# Side-chain preferences of a minibinder against a bacterial SCO1/2 protein

The target was protein SCO1/2 from Hyphomicrobiales, possibly a single domain of it. Its binding site consisted of two helical stretches and the adjoining loops.

Target sequence: MTDAPTPAIGKPFELKSHRGEIVDNAFLRGKPYLAFFGFTHCPDICPTTLFELTDLMKELGPTADGFNVIFITVDPERDDPELLKAYMTSFHQRIMALRGTKEQTQTAVKAFAAYARKVPTEGGNYTMDHTAGVYLMDADGGFRGTLDMHEPREVRLRKIQNLLDDAK

Starting sequence of the 84-residue minibinder: MTVREFYRMALRKLQAGVNYDELNALRMQTKAQAARATDRIDRLNLMFLAVGMKFFMRNHVREGGTGNVDTSYLKKVLREFLAQ

Predicted complex (target, then binder):
Amino acid sequence: MTDAPTPAIGKPFELKSHRGEIVDNAFLRGKPYLAFFGFTHCPDICPTTLFELTDLMKELGPTADGFNVIFITVDPERDDPELLKAYMTSFHQRIMALRGTKEQTQTAVKAFAAYARKVPTEGGNYTMDHTAGVYLMDADGGFRGTLDMHEPREVRLRKIQNLLDDAK
Amino acid sequence: MTVREFYRMALRKLQAGVNYDELNALRMQTKAQAARATDRIDRLNLMFLAVGMKFFMRNHVREGGTGNVDTSYLKKVLREFLAQ
Repeated sequence: MTDAPTPAIGKPFELKSHRGEIVDNAFLRGKPYLAFFGFTHCPDICPTTLFELTDLMKELGPTADGFNVIFITVDPERDDPELLKAYMTSFHQRIMALRGTKEQTQTAVKAFAAYARKVPTEGGNYTMDHTAGVYLMDADGGFRGTLDMHEPREVRLRKIQNLLDDAK
Repeated sequence: MTVREFYRMALRKLQAGVNYDELNALRMQTKAQAARATDRIDRLNLMFLAVGMKFFMRNHVREGGTGNVDTSYLKKVLREFLAQ
């Protein structure tokens, strides 16, 4: 049987958290996790997603200890460790902001079959165009689907609960 | 207006109570302040505040609110920013 490759999600990557932890596939195994790509200069969707995830995690209470949440910057040049640490103080403390080199970032983007690219703006500045969904990953690092922050809250909670139930 | 003066003004407005339109006006002022900010942490904090305002405005509408928006969390955030 010759497989026509569909982009596999969950390929290896390695990044560093805003707390200094090395986060790779071995670190993440054993718990499901939610992952999404963003950057601190994002005016709306990234902080809105982080507010929504924070709110969901607060509602889940101790149940939220059963999964990890990672935010992967696609803009490591501007999102240095000091800026990421400041950025994360307003959100749920169990959300990990992950950063790497340019090469590590590209590897992580490919690992999720995602995309990210610079889009020039006025004055020599830029924004980032990138995949906006939240990935649902099981405890073995397998892709289980996405959360859309425009879905009803109860649908999003059910998807997370299903992810947790499957991990037991 | 300095960023700290802006935070004090915003906090006073929220303490007095704001409806949807008043909060949206404050949100637009907050975005403008962020666009002028030269310190990157100030810019970050102002953008968080603006996104938070939008978030609670949206929740207000979803819940059928007709009076003042619940800004309890935004006031907490502003007090934290002023304490720095």

On the target, P47, F51, L83, A86, Y87 and F91 formed a hydrophobic surface, accompanied by the acidic residues D44, E52, D55, D80 and E82. The binder met this site with its third and fourth helices. All structures and changes in binding described here were predicted by computation, and none was observed experimentally. Each step was made on the best design so far and compared with it.

## 1. Y73N

In the binder's fourth helix, Y73 lay against target F51 and formed a hydrogen bond to the backbone of target S90. Its mutation to asparagine was predicted to be damaging. The variant could not be placed reliably on the target, but asparagine was probably too short to reproduce the ring's contacts.

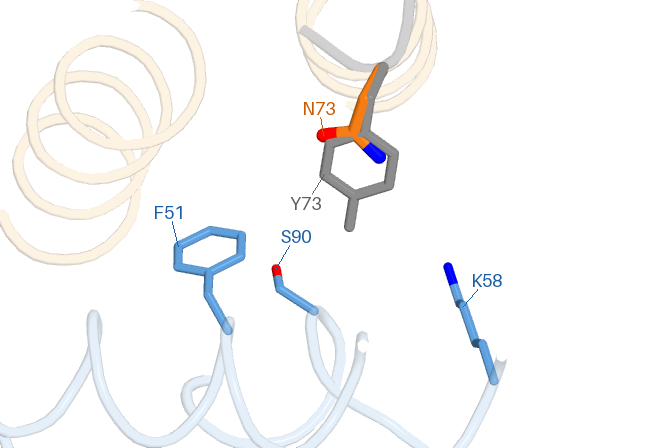
Y73N, overlaid on the earlier design's pose, with the old side chain in gray, the new one in orange and target F51, K58 and S90 in blue. Only one of the repeated predictions is pictured each time, with dashes for its possible hydrogen bonds; some don't hold up in repeat predictions, and the text doesn't count them.

## 2. F55L

Binder F55, in the third helix, rested on target F51 and E52. With leucine in its place, the design came out behind in the prediction. No dependable binding arrangement emerged, so the explanation remained tentative: a flat ring may cover this surface better than a smaller, branched side chain.

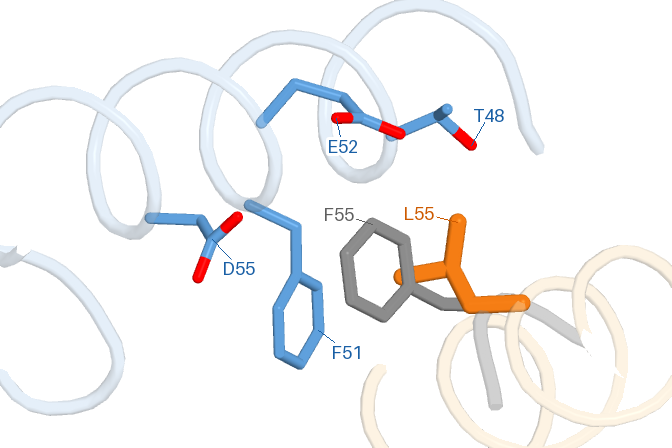
F55L beside target T48, F51, E52 and D55.

## 3. R58K

One turn further along, binder R58 formed a salt bridge with target E52. Lysine was predicted to be tolerated here, though it was not adopted. It made no persistent contact with the target, which suggested that this salt bridge was dispensable.

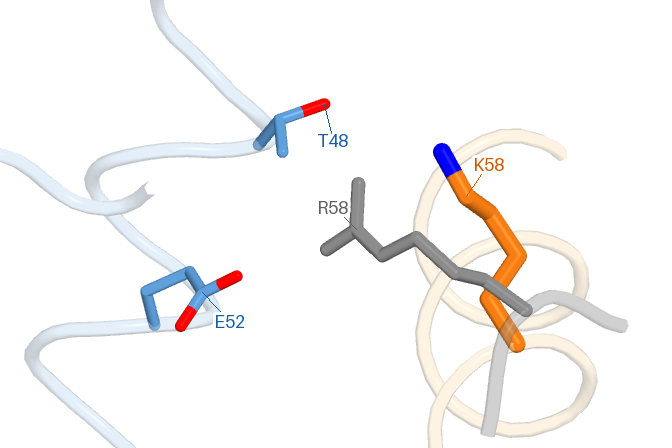
R58K near target T48 and E52.

## 4. R58H

The same arginine, paired with target E52, was next changed to histidine. The modelled interface deteriorated, and the binder's placement became uncertain. Because lysine had given up the salt bridge without penalty, the likelier cause was that histidine, short and mostly neutral, lacks the charge and flexibility of the other two.

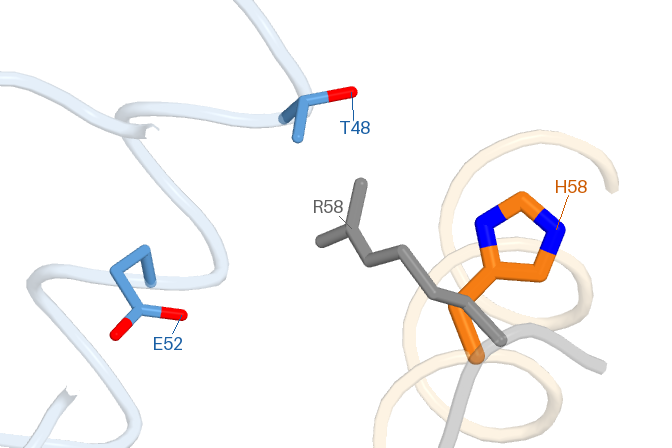
R58H near target T48 and E52.

## 5. N59K

Binder N59, a third-helix residue with no stable target partner, was mutated to lysine. The variant came out far ahead in the prediction and became the best design so far. K59 lay against target D55 and formed a salt bridge with it, so the gain plausibly came from reaching an unpaired carboxylate. This apparently outweighed two other changes: binder R58 lost its bridge to target E52, and binder R62 approached the similarly charged target R153.

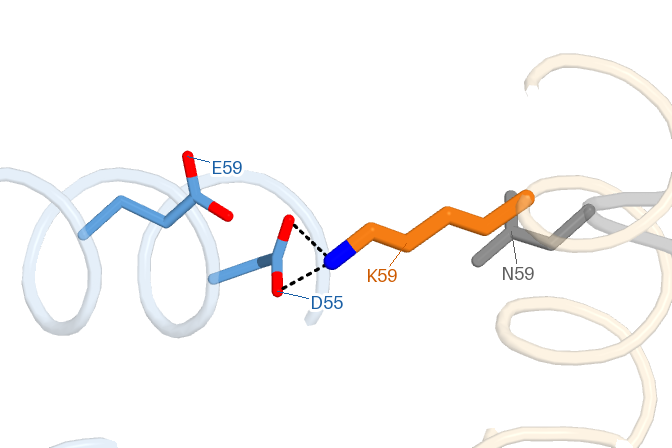
N59K with target D55 and E59.

## 6. K59Y

Tyrosine then replaced binder K59, the partner of target D55. This was predicted to be very harmful, and lysine was retained. Although the resulting complex was too uncertain to interpret, the loss agreed with a need for positive charge opposite D55, which a bulky neutral ring cannot supply.

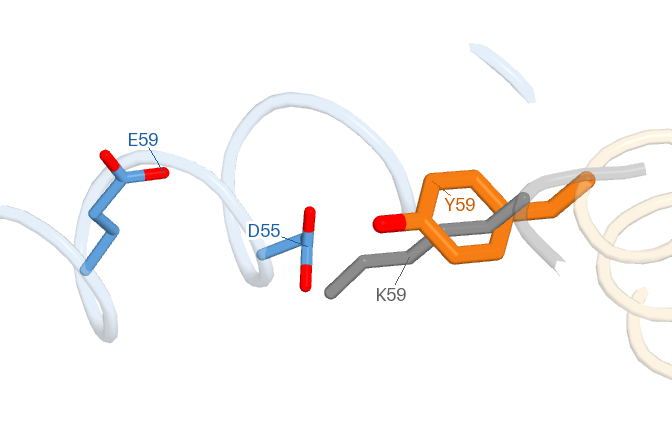
K59Y with target D55 and E59.

## 7. V77H

Binder V77, in the fourth helix, sat against target S90. Changing it to histidine was predicted to be damaging. Histidine still touched S90, so the contacts did not explain the result; a larger, more polar side chain may simply have fitted less comfortably.

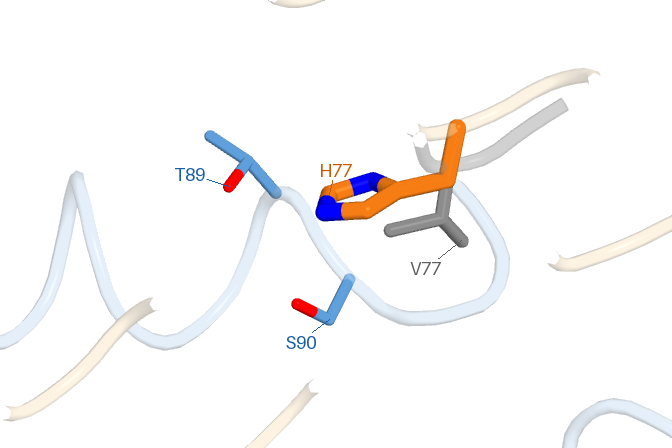
V77H next to target T89 and S90.

## 8. E80R

Binder E80, further along the fourth helix, only grazed target T89. On its mutation to arginine the modelled interface improved greatly, and the change was carried forward with N59K. R80 formed hydrogen bonds to the backbone of target T89 and F91 and lay against target Q93. Backbone carbonyl oxygens carry partial negative charge, which probably made this end of the target helix more welcoming to a positive side chain than to glutamate.

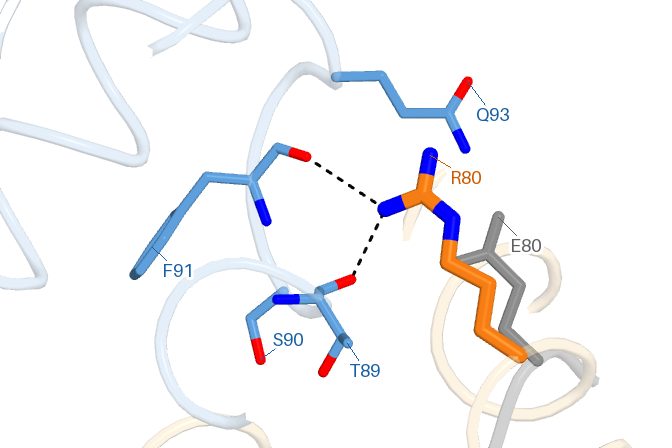
E80R with target T89, S90, F91 and Q93.

## 9. F48V

Binder F48, in the third helix, was by now in contact with target P47 and Y87. Its replacement by valine was predicted to be advantageous, and the mutation joined the best design so far. V48 nestled among target F51, Y87 and F91, while binder V51 gained contact with target T48 and binder L44 parted from target A86. The smaller side chain may have let the helix settle better against a patch already rich in aromatic rings.

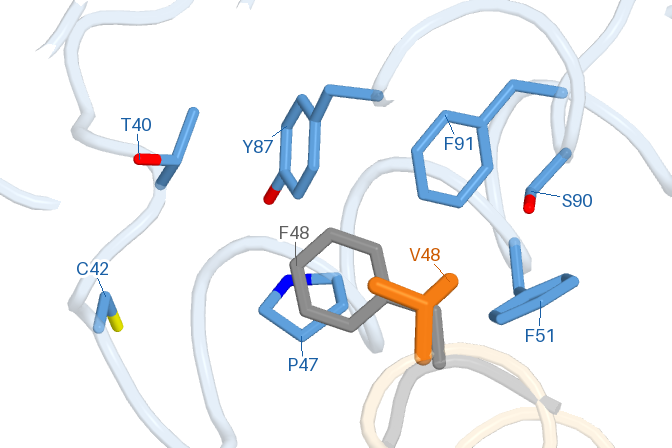
F48V among target residues including P47, F51, Y87, S90 and F91.

## 10. R80K

Binder R80, which bonded to the backbone of target T89 and F91 and touched target Q93, was changed to lysine. The two designs came out level in the prediction, and arginine stayed. K80 rested on target T89 without those hydrogen bonds, and binder I41 gained contact with target L83. The benefit in step 8 may therefore have owed more to replacing negative charge with positive than to particular bonds.

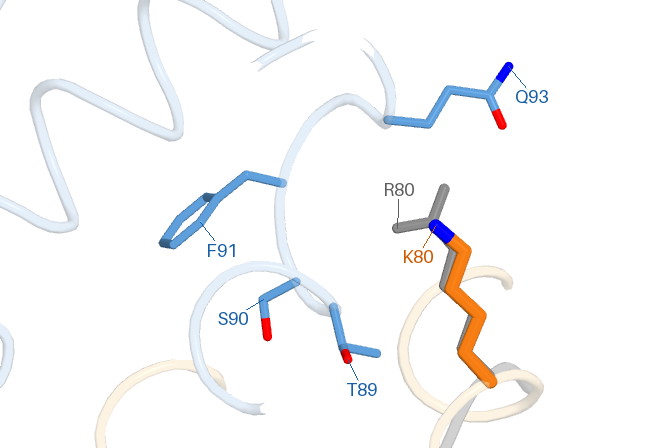
R80K with target T89, S90, F91 and Q93.

## 11. F55L

Leucine was tried again at binder position 55, where phenylalanine now spanned target F51, E52 and D55. The modelled interface deteriorated. L55 still met F51 and E52 but fell short of D55, and binder K59 also lost its packing against that aspartate. The ring thus seemed both to cover more of the target helix and to support the nearby lysine.

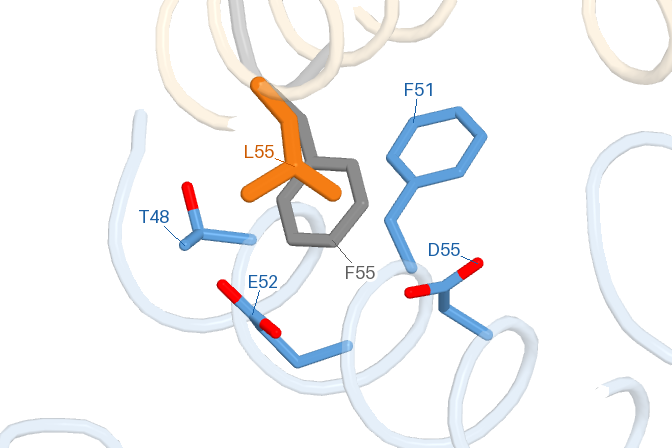
F55L in the later design, beside target T48, F51, E52 and D55.

## 12. Y73H

At this stage binder Y73 touched target F51, T54, K58, S90 and F91, with hydrogen bonds to the backbone of S90 and F91. Mutation to histidine was predicted to be harmless, but was not kept. H73 preserved the contacts with target F51, T54 and F91 and the bond to S90, while binder I41 picked up target L83. Set beside the asparagine result, this suggested that an aromatic ring able to donate a hydrogen bond was what mattered.

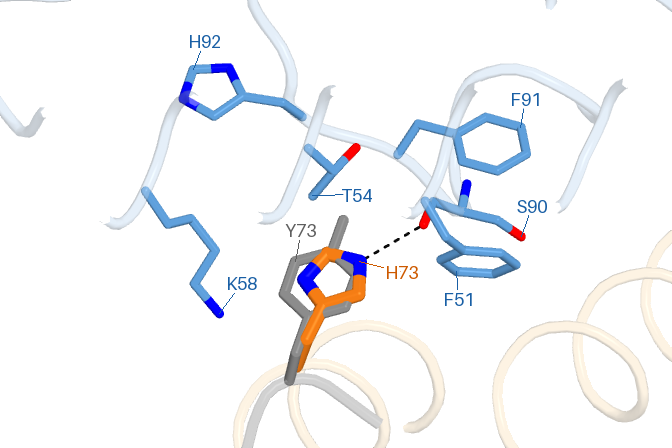
Y73H among target F51, T54, K58, S90, F91 and H92.

## 13. S72N

The adjacent binder residue, S72, had no lasting contact with the target. Asparagine left the prediction essentially unchanged, and serine remained. N72 found no regular partner either, as would be expected for a mild polar exchange outside the contact surface.

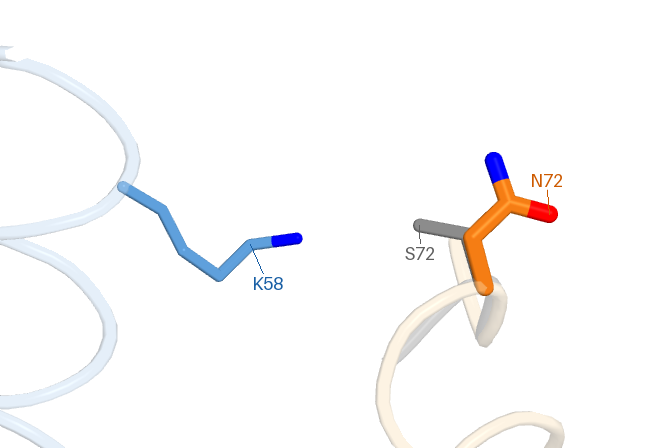
S72N shown with target K58.

## 14. R40N

Binder R40, early in the third helix, formed salt bridges with target D80 and E82 and leaned on target L83. Its mutation to asparagine was predicted to be tolerated and was not carried forward. N40 merely brushed L83, and both bridges were gone. They may have contributed little overall, since charged groups must shed favorable interactions with water in order to pair.

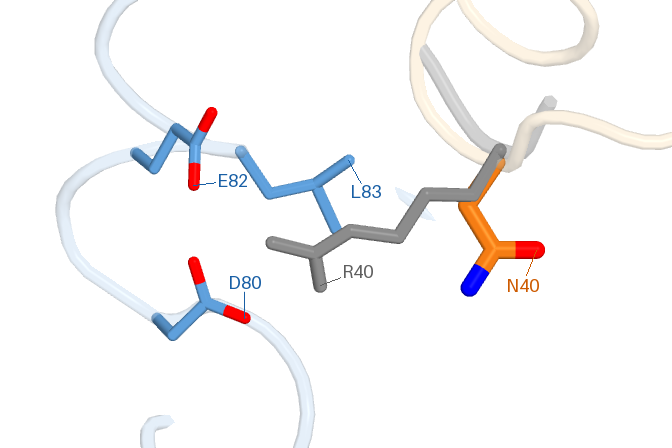
R40N near target D80, E82 and L83.

## 15. V48L

Binder V48, seated among target F51, Y87 and F91, was enlarged to leucine. The variant came out neither ahead nor behind in the prediction, so valine stayed. L48 touched target P47, Y87, S90 and F91. Binder I41 exchanged target E82 for L83, binder L44 regained target A86, and binder V51 lost target T48. The patch appeared to accommodate either aliphatic residue more readily than phenylalanine.

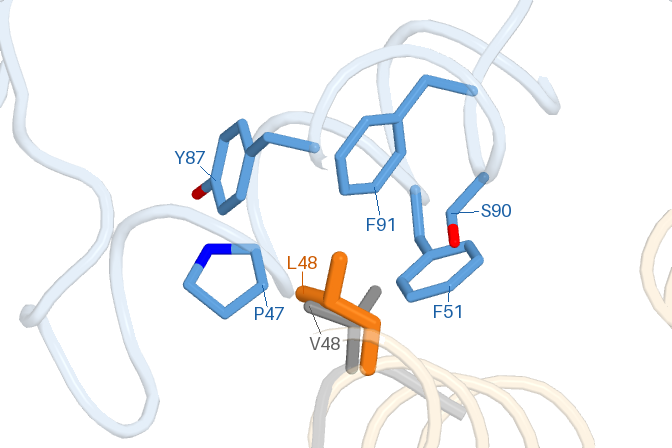
V48L among target P47, F51, Y87, S90 and F91.

## 16. F55Y

Mutation to tyrosine added a hydroxyl to binder F55, which lay across target F51, E52 and D55. The change was predicted to be harmless but offered no advantage, and was not adopted. Y55 kept these contacts and added a hydrogen bond to D55. Together with the leucine variants, this pointed to the ring as the useful feature.

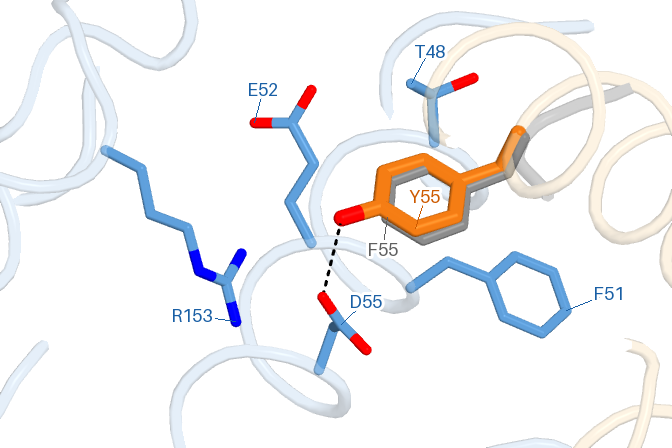
F55Y with target T48, F51, E52, D55 and R153.

## 17. F56N

Binder F56, in the third helix, made only glancing contact with target F51 and D55. With asparagine there, the modelled interface held level, and the best design so far was unchanged. N56 had no consistent target contact, while binder R62 gained a salt bridge with target E52. This ring probably added little to the interface, although the new bridge could have masked a small loss.

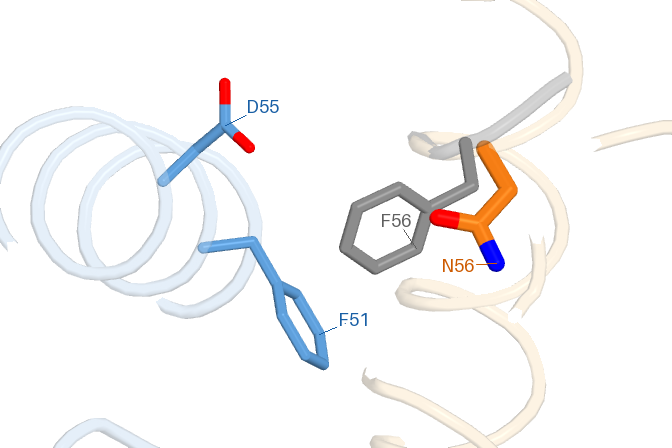
F56N near target F51 and D55.

## 18. G52Y

Binder G52, in the third helix, lay just within reach of target F51. Tyrosine at this position was predicted to be severely damaging. Y52 pressed on target F51 and S90 and bonded to the S90 backbone, and binder I41 gained target L83. However, binder V48 lost target F91, and binder K59 lost both its packing and its salt bridge with target D55. The large ring probably wedged the helix away from more valuable contacts.

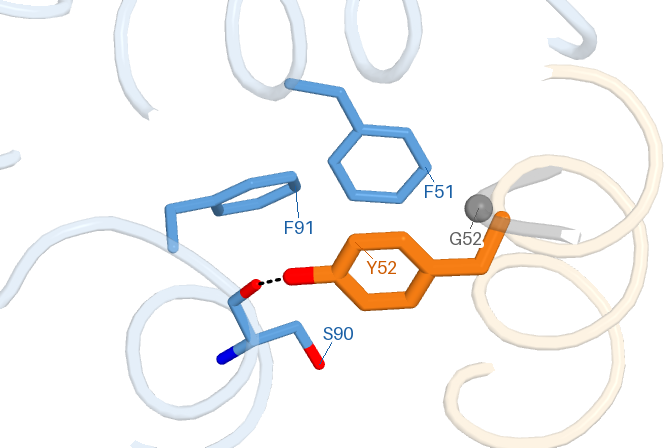
G52Y beside target F51, S90 and F91.

## What the predictions favor at this site

The best design overall was the one reached in step 9, carrying F48V, N59K and E80R. It came out far ahead of the starting design in the prediction, and its interface was modelled with confidence.

Final sequence: MTVREFYRMALRKLQAGVNYDELNALRMQTKAQAARATDRIDRLNLMVLAVGMKFFMRKHVREGGTGNVDTSYLKKVLRRFLAQ

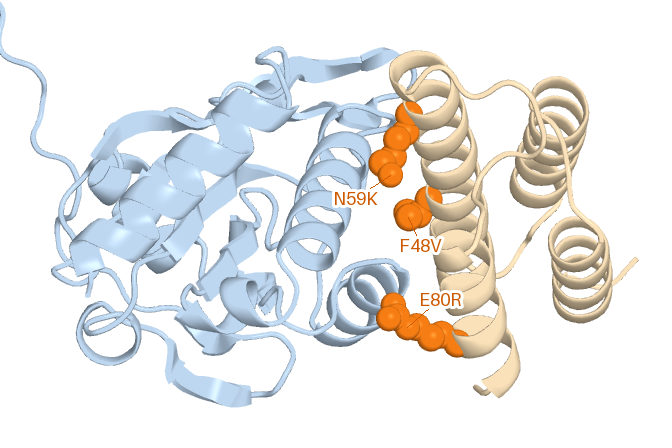
The final complex, with the target in pale blue, the binder in pale orange and the mutated side chains V48, K59 and R80 as orange spheres.

The predictions favor a hydrophobic face on the binder's third helix, with valine or leucine at position 48 against the target's aromatic patch and phenylalanine or tyrosine at 55 across target F51, E52 and D55. Beside it they favor lysine at binder position 59, paired with target D55. On the fourth helix they prefer a hydrogen-bonding ring at 73, valine over histidine at 77, and arginine or lysine at 80, near target T89. Binder I41, L44 and V51 added packing, and binder K54 paired with target D44, but none of these was varied.

Binder positions 40, 56 and 72 each accepted asparagine, and 58 accepted lysine though not histidine. The predictions argue against a bulky ring at binder positions 48 and 52, the loss of a ring at 55 or 73, a neutral residue at 59 and an acidic one at 80. An added contact is not expected to help if it displaces the hydrophobic packing or the charge pair with target D55.